# Reshaping a minibinder for a bleomycin resistance protein

An isoleucine projecting from a helix marked the site explored on the target, a bleomycin resistance protein from Gammaproteobacteria. An 83-residue minibinder faced it with a sheet of strands. All structures and binding outcomes here were computed, and none was measured in an experiment.

Target sequence: MFPPLTPELNVRDIGKSLDFYIGQLGFTICYERPEEGFATIELDGAFLMLEQIDELEPNDDPWITAKLEYPFGRGINFQIIVIDLDGIYNRLLKNGYPIKLPLEQKSYRAGSKFINVRQFMVMDPDGYLLRLSTQTGVC

Starting binder: GKLEKAKEIAKEIIEKILEEYPDYKVEVLKENPKLLAYLLVKDEKSPDIFFQVWINEDFIFAYASIGKGGKYYIFFKKRVEIN

Folding the sequences together gives this model.
Amino acid sequence: MFPPLTPELNVRDIGKSLDFYIGQLGFTICYERPEEGFATIELDGAFLMLEQIDELEPNDDPWITAKLEYPFGRGINFQIIVIDLDGIYNRLLKNGYPIKLPLEQKSYRAGSKFINVRQFMVMDPDGYLLRLSTQTGVC
Amino acid sequence: GKLEKAKEIAKEIIEKILEEYPDYKVEVLKENPKLLAYLLVKDEKSPDIFFQVWINEDFIFAYASIGKGGKYYIFFKKRVEIN
Repeated sequence: MFPPLTPELNVRDIGKSLDFYIGQLGFTICYERPEEGFATIELDGAFLMLEQIDELEPNDDPWITAKLEYPFGRGINFQIIVIDLDGIYNRLLKNGYPIKLPLEQKSYRAGSKFINVRQFMVMDPDGYLLRLSTQTGVC
Repeated sequence: GKLEKAKEIAKEIIEKILEEYPDYKVEVLKENPKLLAYLLVKDEKSPDIFFQVWINEDFIFAYASIGKGGKYYIFFKKRVEIN
């Protein structure tokens, strides 16, 4: 069962995207149509759709709101809560993948309580900003 | 060049998959300079295997998954740098 919200990311080269999400971050396939340049991927209950796009101009396509230009997804970050945050982080470091924001600990007020998280940020091959996190406690 | 290298890699990996899944038959979904895609099937009661080799100027990324309608489990992945 898919969650009520699933972002669909236009990507310039889905093979490079799949290398990143599957190979580096550990996502798996929910379903895919590789011959059509499409995949739905999942990690720890977080779902994303990847859609290969060859033409970056709208050209009357209602799915494209304006010319796509790197970095994609400006003004958005996707928080992805993962089980093995340190494993992913260390794998990215081992492979020399650029880290946008190094691993840190943060506290966020949620009502009368604080949610403690560990998090880091990385950009995917098209520049979509991901904030990978794990909750370490509530106080 | 890159396509021929990718086809050699695909052949090697398919042979390894068929060693573990000997009753599966290979169907070619797509073959072009960016993608080699295969569907491996046994029968209507068995899960399907998807195997893909993605090719770009920097590397080849291959992975295989097994499942049936809705969720697939990745049991193989490999990245090969192009020199």

Each step made substitutions in the parent, the best binder so far, and was compared with it.

## Step 1: Positions 52 and 77

The binder was changed by two substitutions, glutamine 52 to arginine and lysine 77 to aspartate. Gln52 had hydrogen-bonded to target Glu32 and touched target Pro34, while Lys77 had bonded to the backbone of target Ile22.

Predicted binding showed no net change, and the parent stayed. Arg52 formed a salt bridge with target Glu32, but Asp77 and binder Tyr72 lacked the earlier backbone hydrogen bonds, so gains and losses may have cancelled.

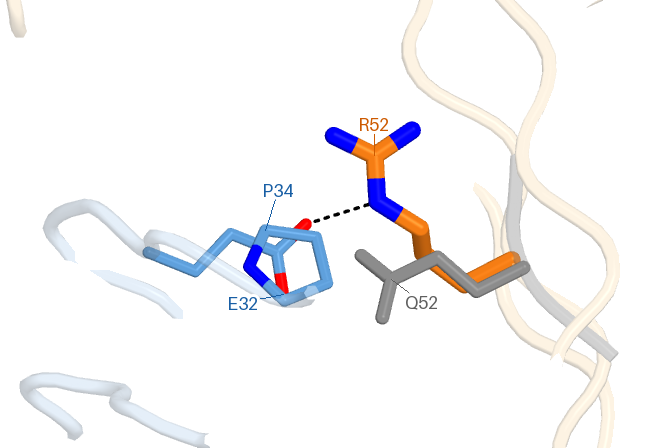
Glutamine 52 (gray) to arginine (orange), beside target Glu32 and Pro34 (blue). The close-ups each come from a single predicted structure, whose polar contacts are dashed; only those that persist from model to model count as bonds in the text.

## Step 2: Positions 52 and 59

Glutamine 52 to arginine was next paired with phenylalanine 59 to tyrosine. Phe59 had rested against target Lys16 and Asp19.

The variant was predicted to bind about as tightly as the parent and was set aside. Arg52 again paired with target Glu32, and Tyr59 hydrogen-bonded to target Asp19. However, binder positions 58 and 59 both lost touch with target Lys16, perhaps offsetting this.

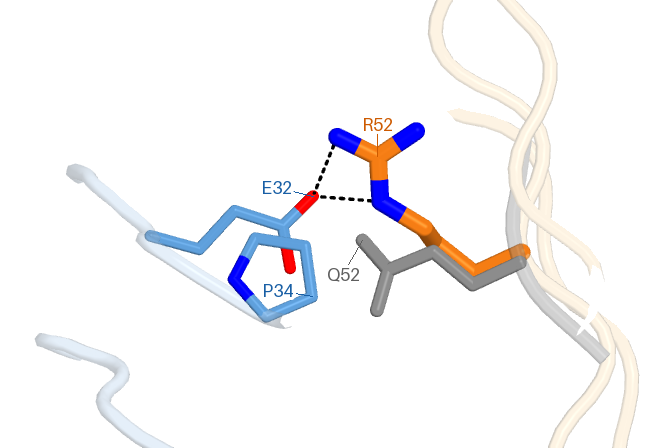
Glutamine 52 to arginine, with target Glu32 and Pro34.

## Step 3: Positions 59 and 71

Phenylalanine 59 to arginine came with lysine 71 to threonine. Phe59 had touched target Lys16 and Asp19, and Lys71 had formed a salt bridge with target Glu42.

The pair greatly impaired predicted binding and was dropped. No reliable binding geometry emerged. Threonine cannot form a salt bridge, and arginine may have been repelled by target Lys16.

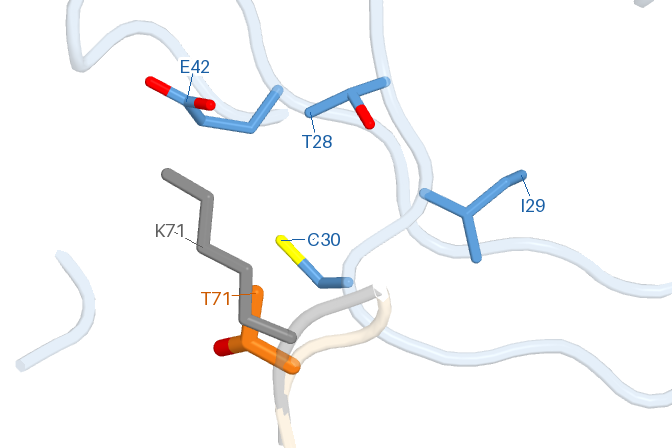
Lysine 71 to threonine, with target Thr28, Ile29, Cys30 and Glu42.

## Step 4: Positions 50, 74 and 79

The substitutions were phenylalanine 50 to leucine, isoleucine 74 to valine and arginine 79 to leucine. On the target, Phe50 had grazed Glu32, Ile74 had covered Ile22 and Thr28, and Arg79 had salt-bridged Asp19.

What followed was a predicted impairment, so the parent stayed. The variant's placement was uncertain, but reduced nonpolar bulk and a missing charge were plausible costs.

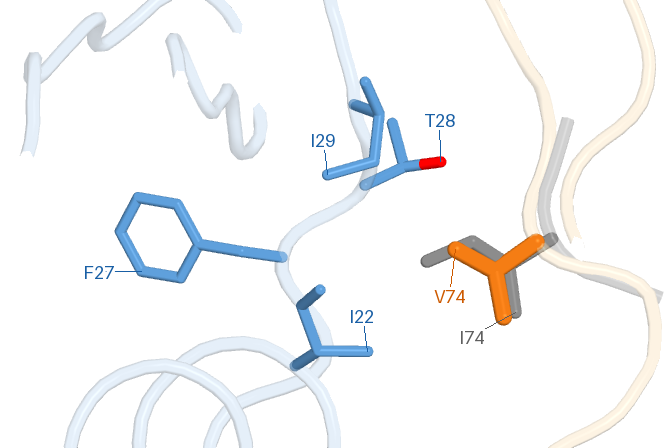
Isoleucine 74 to valine, with target Ile22, Phe27, Thr28 and Ile29.

## Step 5: Positions 63 and 71

Tyrosine 63 to methionine accompanied lysine 71 to leucine. Tyr63 had lain against target Leu18, Ile22 and Ile29 and hydrogen-bonded to target Glu32. Lys71 had paired with target Glu42.

This variant was predicted to bind far less tightly, found no clear position and was discarded. Neither replacement could reproduce the old polar interaction, which may explain the loss.

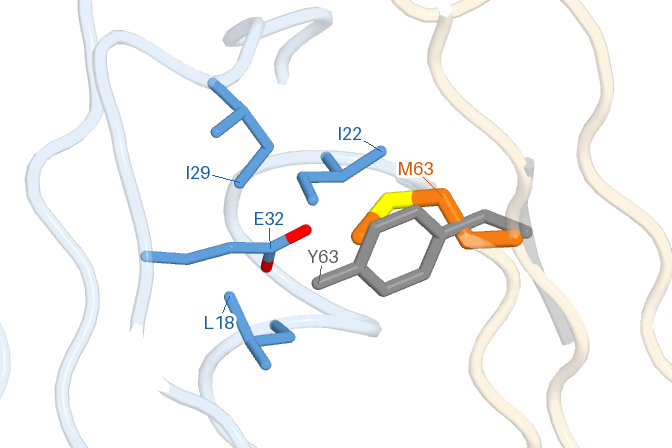
Tyrosine 63 to methionine, overlaid on the parent's pose, with target Leu18, Ile22, Ile29 and Glu32.

## Step 6: Positions 56 and 79

Asparagine 56 to tyrosine was combined with arginine 79 to asparagine. Asn56 had touched target Lys16 from a loop, and Arg79 had paired with target Asp19.

Together they sharply weakened predicted binding and were not kept. With no dependable structure, crowding at the loop and loss of the salt bridge remained possibilities only.

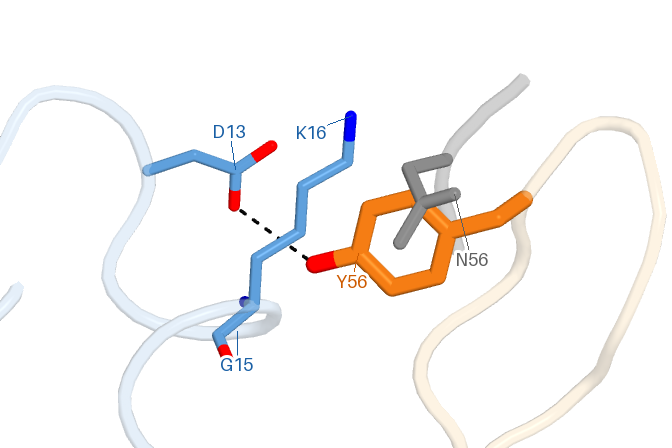
Asparagine 56 to tyrosine, with target Asp13, Gly15 and Lys16.

## Step 7: Positions 30, 39 and 52

This step changed lysine 30 to alanine, leucine 39 to lysine and glutamine 52 to arginine. Lys30 had touched target Glu35, Leu39 had no steady partner, and Gln52 had met target Glu32 and Pro34.

The predicted result was enhancement, and this became the parent. Arg52 salt-bridged target Glu32, and binder Lys77 settled against target Ile22, while Ala30 and Lys39 made no lasting contact. Arg52 had brought no net gain with other partners, so it could not take sole credit.

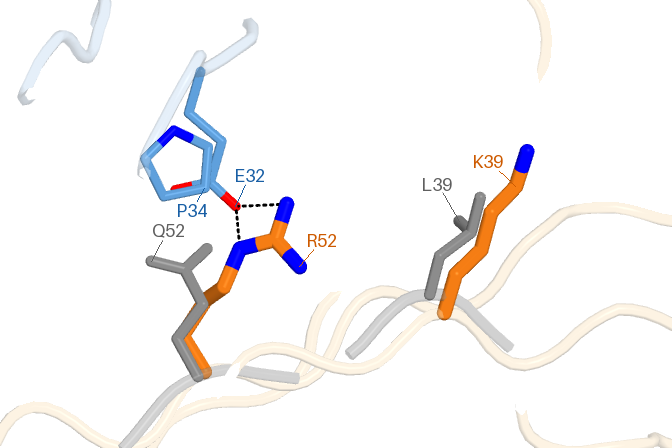
Glutamine 52 to arginine and leucine 39 to lysine, with target Glu32 and Pro34.

## Step 8: Positions 15, 22 and 65

The substitutions were glutamate 15 to aspartate in a helix, proline 22 to lysine in a loop and serine 65 to leucine on the fourth strand. None of the old residues had consistently touched the target.

The variant was predicted to bind more tightly and became the parent. Of the three, only Leu65 reached the target, at Ile29. Covering that nonpolar side chain probably helped, although it was not tested alone.

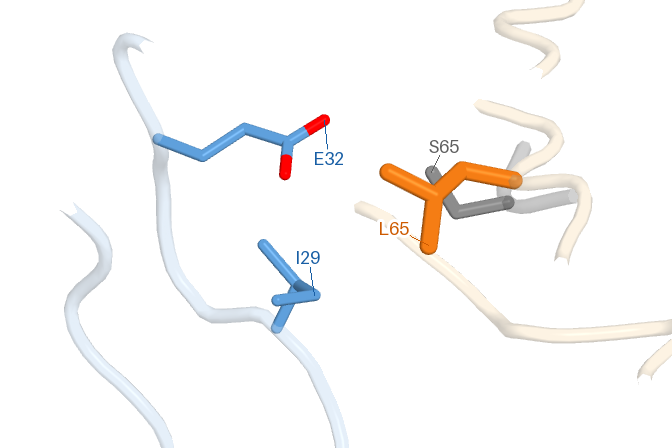
Serine 65 to leucine, with target Ile29 and Glu32.

## Step 9: Positions 61, 74 and 79

Phenylalanine 61, isoleucine 74 and arginine 79 were each changed to tyrosine. On the target, Phe61 had nestled among Leu18, Asp19, Ile22 and Gly23, Ile74 had met Ile22 and Thr28, and Arg79 had paired with Asp19.

The trio severely impaired predicted binding and was rejected. No trustworthy arrangement emerged. Added bulk, a buried hydroxyl or the lost charge could each have contributed.

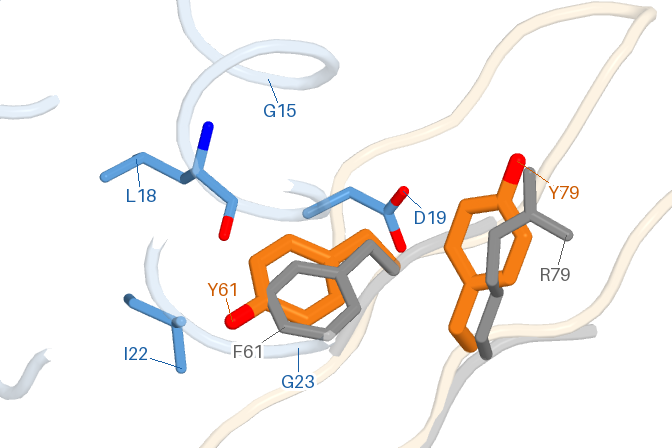
Phenylalanine 61 and arginine 79 to tyrosine, overlaid on the parent's pose, with target Leu18, Asp19 and Ile22.

## Step 10: Positions 34, 61 and 65

This step changed lysine 34 to isoleucine, phenylalanine 61 to glutamine and leucine 65 to alanine. Lys34 had salt-bridged target Asp13, Phe61 had lain on the target helix, and Leu65 had covered target Ile29.

A large predicted impairment followed, and the parent stayed. The binder sat differently, with Ile34 on target Asp19, Gln61 bonded to the target backbone at Ile22 and Phe27, and Ala65 scarcely reaching target Glu32. Losing two hydrophobic contacts may have unseated it.

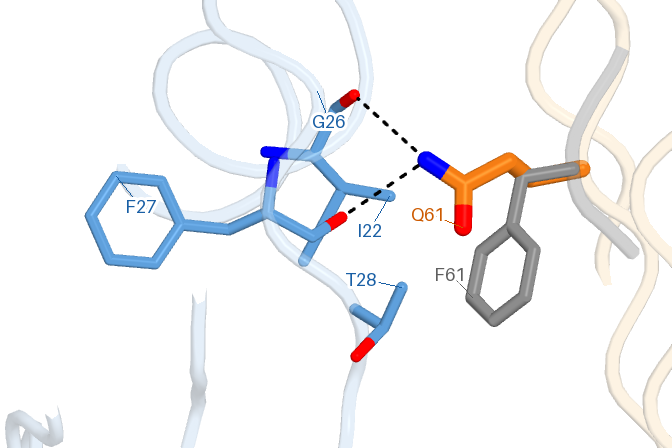
Phenylalanine 61 to glutamine, with the parent overlaid on the new pose beside target Ile22, Gly26, Phe27 and Thr28.

## Step 11: Positions 54, 63 and 77

Tryptophan 54 to histidine joined tyrosine 63 to lysine and lysine 77 to threonine. Trp54 had spanned target Ile14, Gly15, Leu18 and Pro34. Tyr63 had covered the adjoining nonpolar patch, and Lys77 had bonded to the backbone of target Ile22.

The variant was expected to bind far less tightly and was dropped. Its position was unresolved, but a smaller ring and a new charge probably suited this greasy surface poorly.

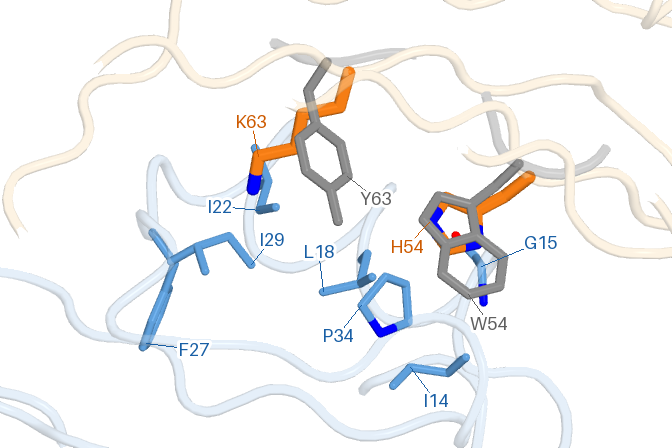
Tyrosine 63 to lysine and tryptophan 54 to histidine, overlaid on the parent's pose, with target Ile14, Leu18, Ile22 and Ile29.

## Step 12: Positions 54, 58 and 63

The substitutions were tryptophan 54 to isoleucine, aspartate 58 to glutamine and tyrosine 63 to phenylalanine. On the target, Trp54 had reached from the helix to Pro34, Asp58 had salt-bridged Lys16, and Tyr63 had hydrogen-bonded to Glu32.

The set greatly weakened modelled binding, gave no settled complex and was discarded. Removing a broad ring along with two polar interactions was the likely cause.

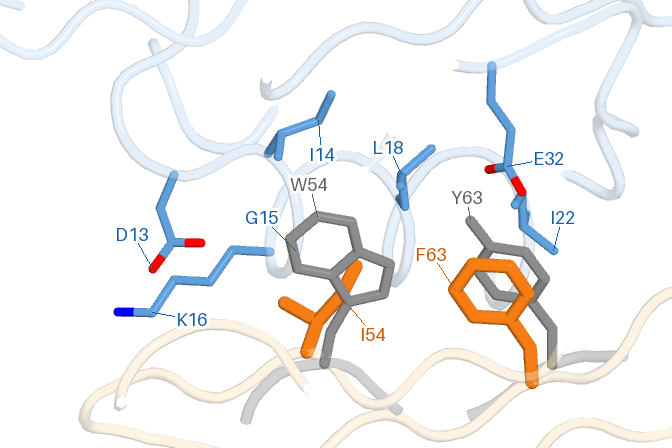
Tryptophan 54 to isoleucine and tyrosine 63 to phenylalanine, overlaid on the parent's pose, with target Ile14, Leu18, Ile22 and Glu32.

## Step 13: Positions 29 and 74

Leucine 29 to lysine came with isoleucine 74 to leucine. Leu29 had no steady target contact, while Ile74 had rested on target Ile22 and Thr28.

What followed for predicted binding was enhancement, making this the parent. Lys29 found no regular partner, and Leu74 kept the same ones. Binder Lys77 regained close contact with target Ile22, while binder Asp58 lost its salt bridge. Leucine's shape may have fitted better, but the contacts did not clearly explain the gain.

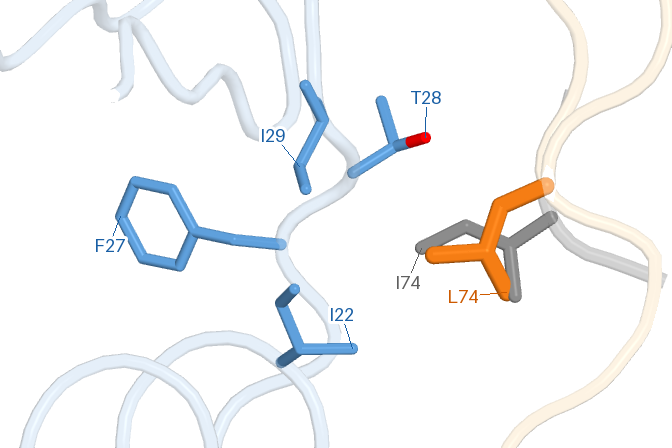
Isoleucine 74 to leucine, with target Ile22, Phe27, Thr28 and Ile29.

## Step 14: Positions 35, 52 and 65

This step changed leucine 35 to glutamate, arginine 52 to asparagine and leucine 65 to lysine. Leu35 and Arg52 had touched target Pro34, Arg52 had also paired with target Glu32, and Leu65 had met target Ile29.

The variant was predicted to bind much more weakly and was rejected. It could not be placed reliably, perhaps because charges now faced nonpolar residues and a salt bridge was gone.

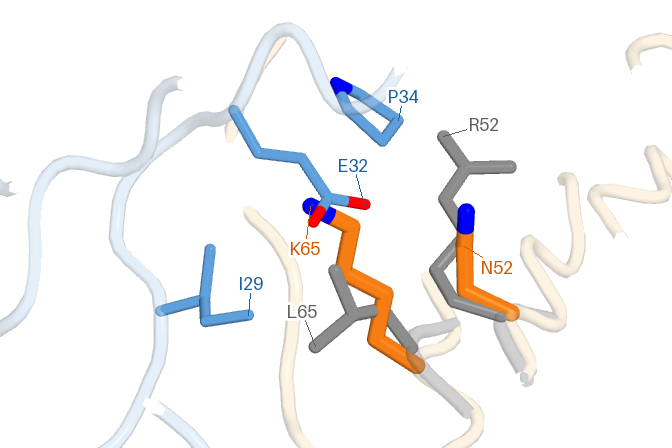
Arginine 52 to asparagine and leucine 65 to lysine, overlaid on the parent's pose, with target Ile29, Glu32 and Pro34.

## Step 15: Positions 61 and 65

Phenylalanine 61 to tyrosine accompanied leucine 65 to tyrosine. Phe61 had pressed against the target helix, and Leu65 against target Ile29.

The pair cut predicted binding sharply and was not kept. The geometry was uncertain. As in step 9, position 61 may have lacked room for a hydroxyl, though Tyr65 could also have crowded the interface.

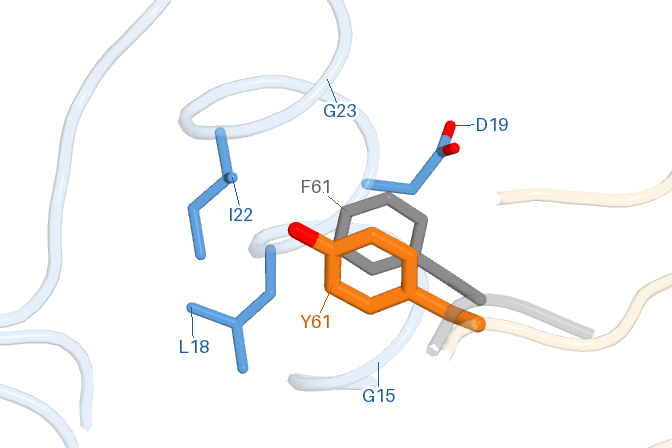
Phenylalanine 61 to tyrosine, overlaid on the parent's pose, with target Leu18, Asp19, Ile22 and Gly23.

## Step 16: Positions 35, 61 and 79

The substitutions were leucine 35 to histidine, phenylalanine 61 to lysine and arginine 79 to lysine. The old residues had met the target's Pro34, helix and Asp19, respectively.

A large loss of predicted binding followed, so the parent stayed. The binder shifted, with His35 hydrogen-bonding to target Asp19, Lys61 bonding to target Gly26 and Thr28, and Lys79 disengaged. The new polar contacts apparently could not replace the old interactions.

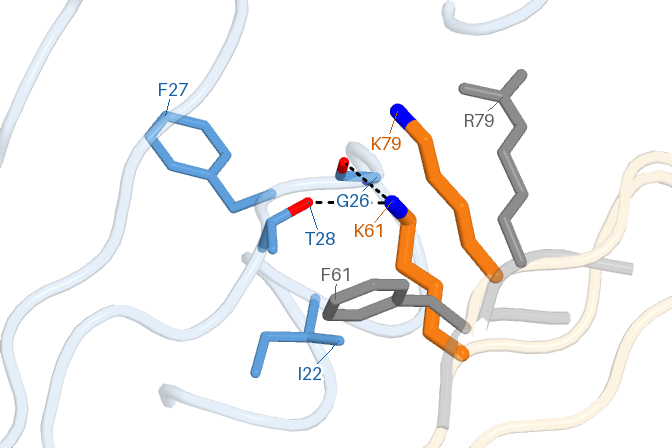
Phenylalanine 61 and arginine 79 to lysine, with the parent overlaid on the new pose beside target Ile22, Gly26 and Thr28.

## Step 17: Positions 35, 52 and 77

Leucine 35 to valine joined arginine 52 to tyrosine and lysine 77 to glutamine. The old residues had engaged target Pro34, Glu32 and Ile22, respectively.

This variant was predicted to bind less tightly and was set aside. Val35 still touched target Pro34, but Tyr52 offered target Glu32 a hydrogen bond instead of a salt bridge, and Gln77 only brushed the target helix. Weaker polar anchoring was a plausible reason.

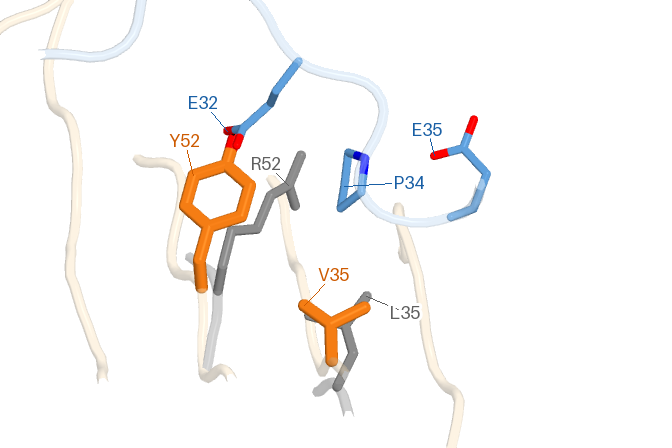
Arginine 52 to tyrosine and leucine 35 to valine, with target Glu32, Pro34 and Glu35.

## Step 18: Positions 54 and 79

Tryptophan 54 to valine was paired with arginine 79 to lysine. Trp54 had covered target Ile14, Gly15, Leu18 and Pro34, and Arg79 had salt-bridged target Asp19.

The pair greatly impaired predicted binding despite preserving charge, and was dropped. No convincing complex formed. Valine was probably too small to replace the ring, although lysine's shorter reach may also have mattered.

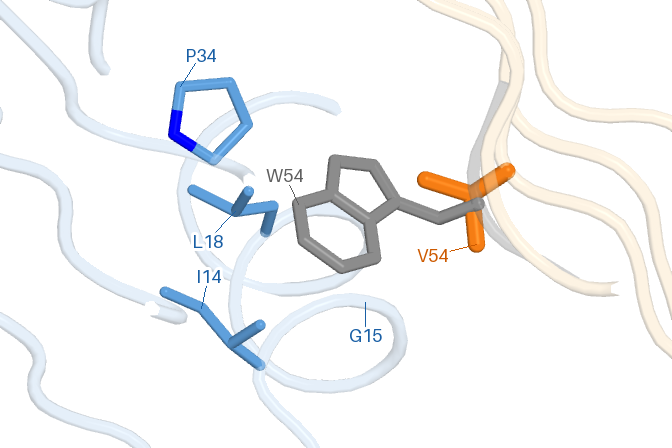
Tryptophan 54 to valine, overlaid on the parent's pose, with target Ile14, Gly15, Leu18 and Pro34.

## Step 19: Positions 54, 61 and 77

This step changed tryptophan 54 to asparagine, phenylalanine 61 to lysine and lysine 77 to phenylalanine. Both old rings had touched target Leu18, and Lys77 had bonded to the backbone of target Ile22.

The predicted impairment was large, and the parent stayed. The variant had no well-defined position, probably because two aromatic contacts and a hydrogen bond were removed together.

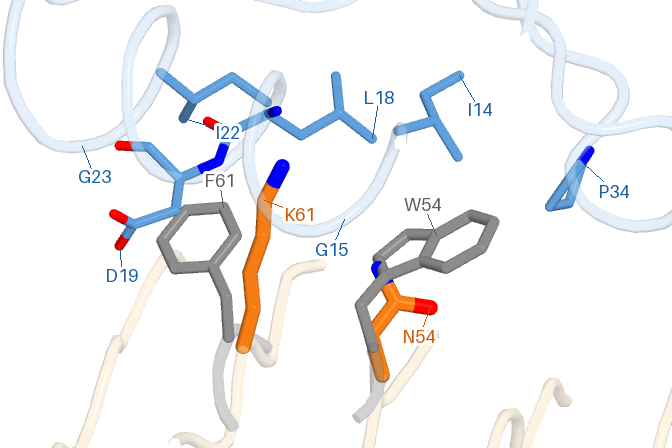
Phenylalanine 61 to lysine and tryptophan 54 to asparagine, overlaid on the parent's pose, with target Ile14, Leu18, Ile22 and Pro34.

## The resulting binder

The best design came from step 13 and was predicted to bind far better than the start. It carried Asp15, Lys22, Lys29, Ala30, Lys39, Arg52, Leu65 and Leu74.

Final binder: GKLEKAKEIAKEIIDKILEEYKDYKVEVKAENPKLLAYKLVKDEKSPDIFFRVWINEDFIFAYALIGKGGKYYLFFKKRVEIN

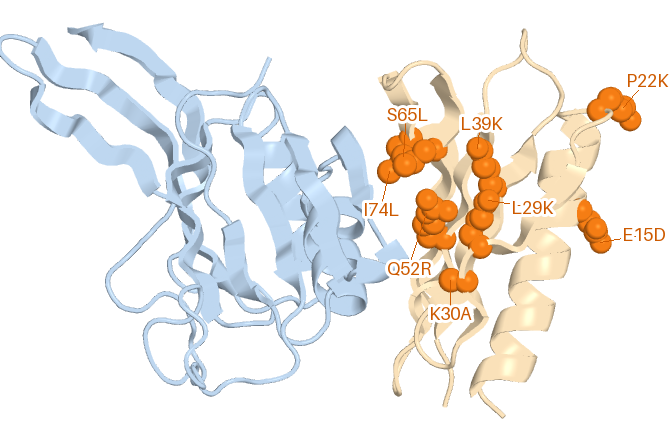
The final complex, with the target pale blue, the binder pale orange and the substituted side chains as orange spheres.

## What this target wanted

The predictions favored an aromatic center of binder Trp54, Phe61 and Tyr63 over the target's Ile14, Leu18, Ile22 and Ile29. Leucines extended it, with Leu35 on target Pro34, Leu65 on target Ile29, and Leu74 on target Ile22 and Thr28. Around it they favored long, positively charged side chains: Arg52 for target Glu32, Arg79 for target Asp19, and Lys77 for the backbone of target Ile22.

Because substitutions always came in groups, these individual roles remained inferences. The changes to avoid, as far as the predictions showed, were shrinking the central rings, putting charged or polar groups on the nonpolar contacts (even a hydroxyl at position 61), and giving up the arginine salt bridges.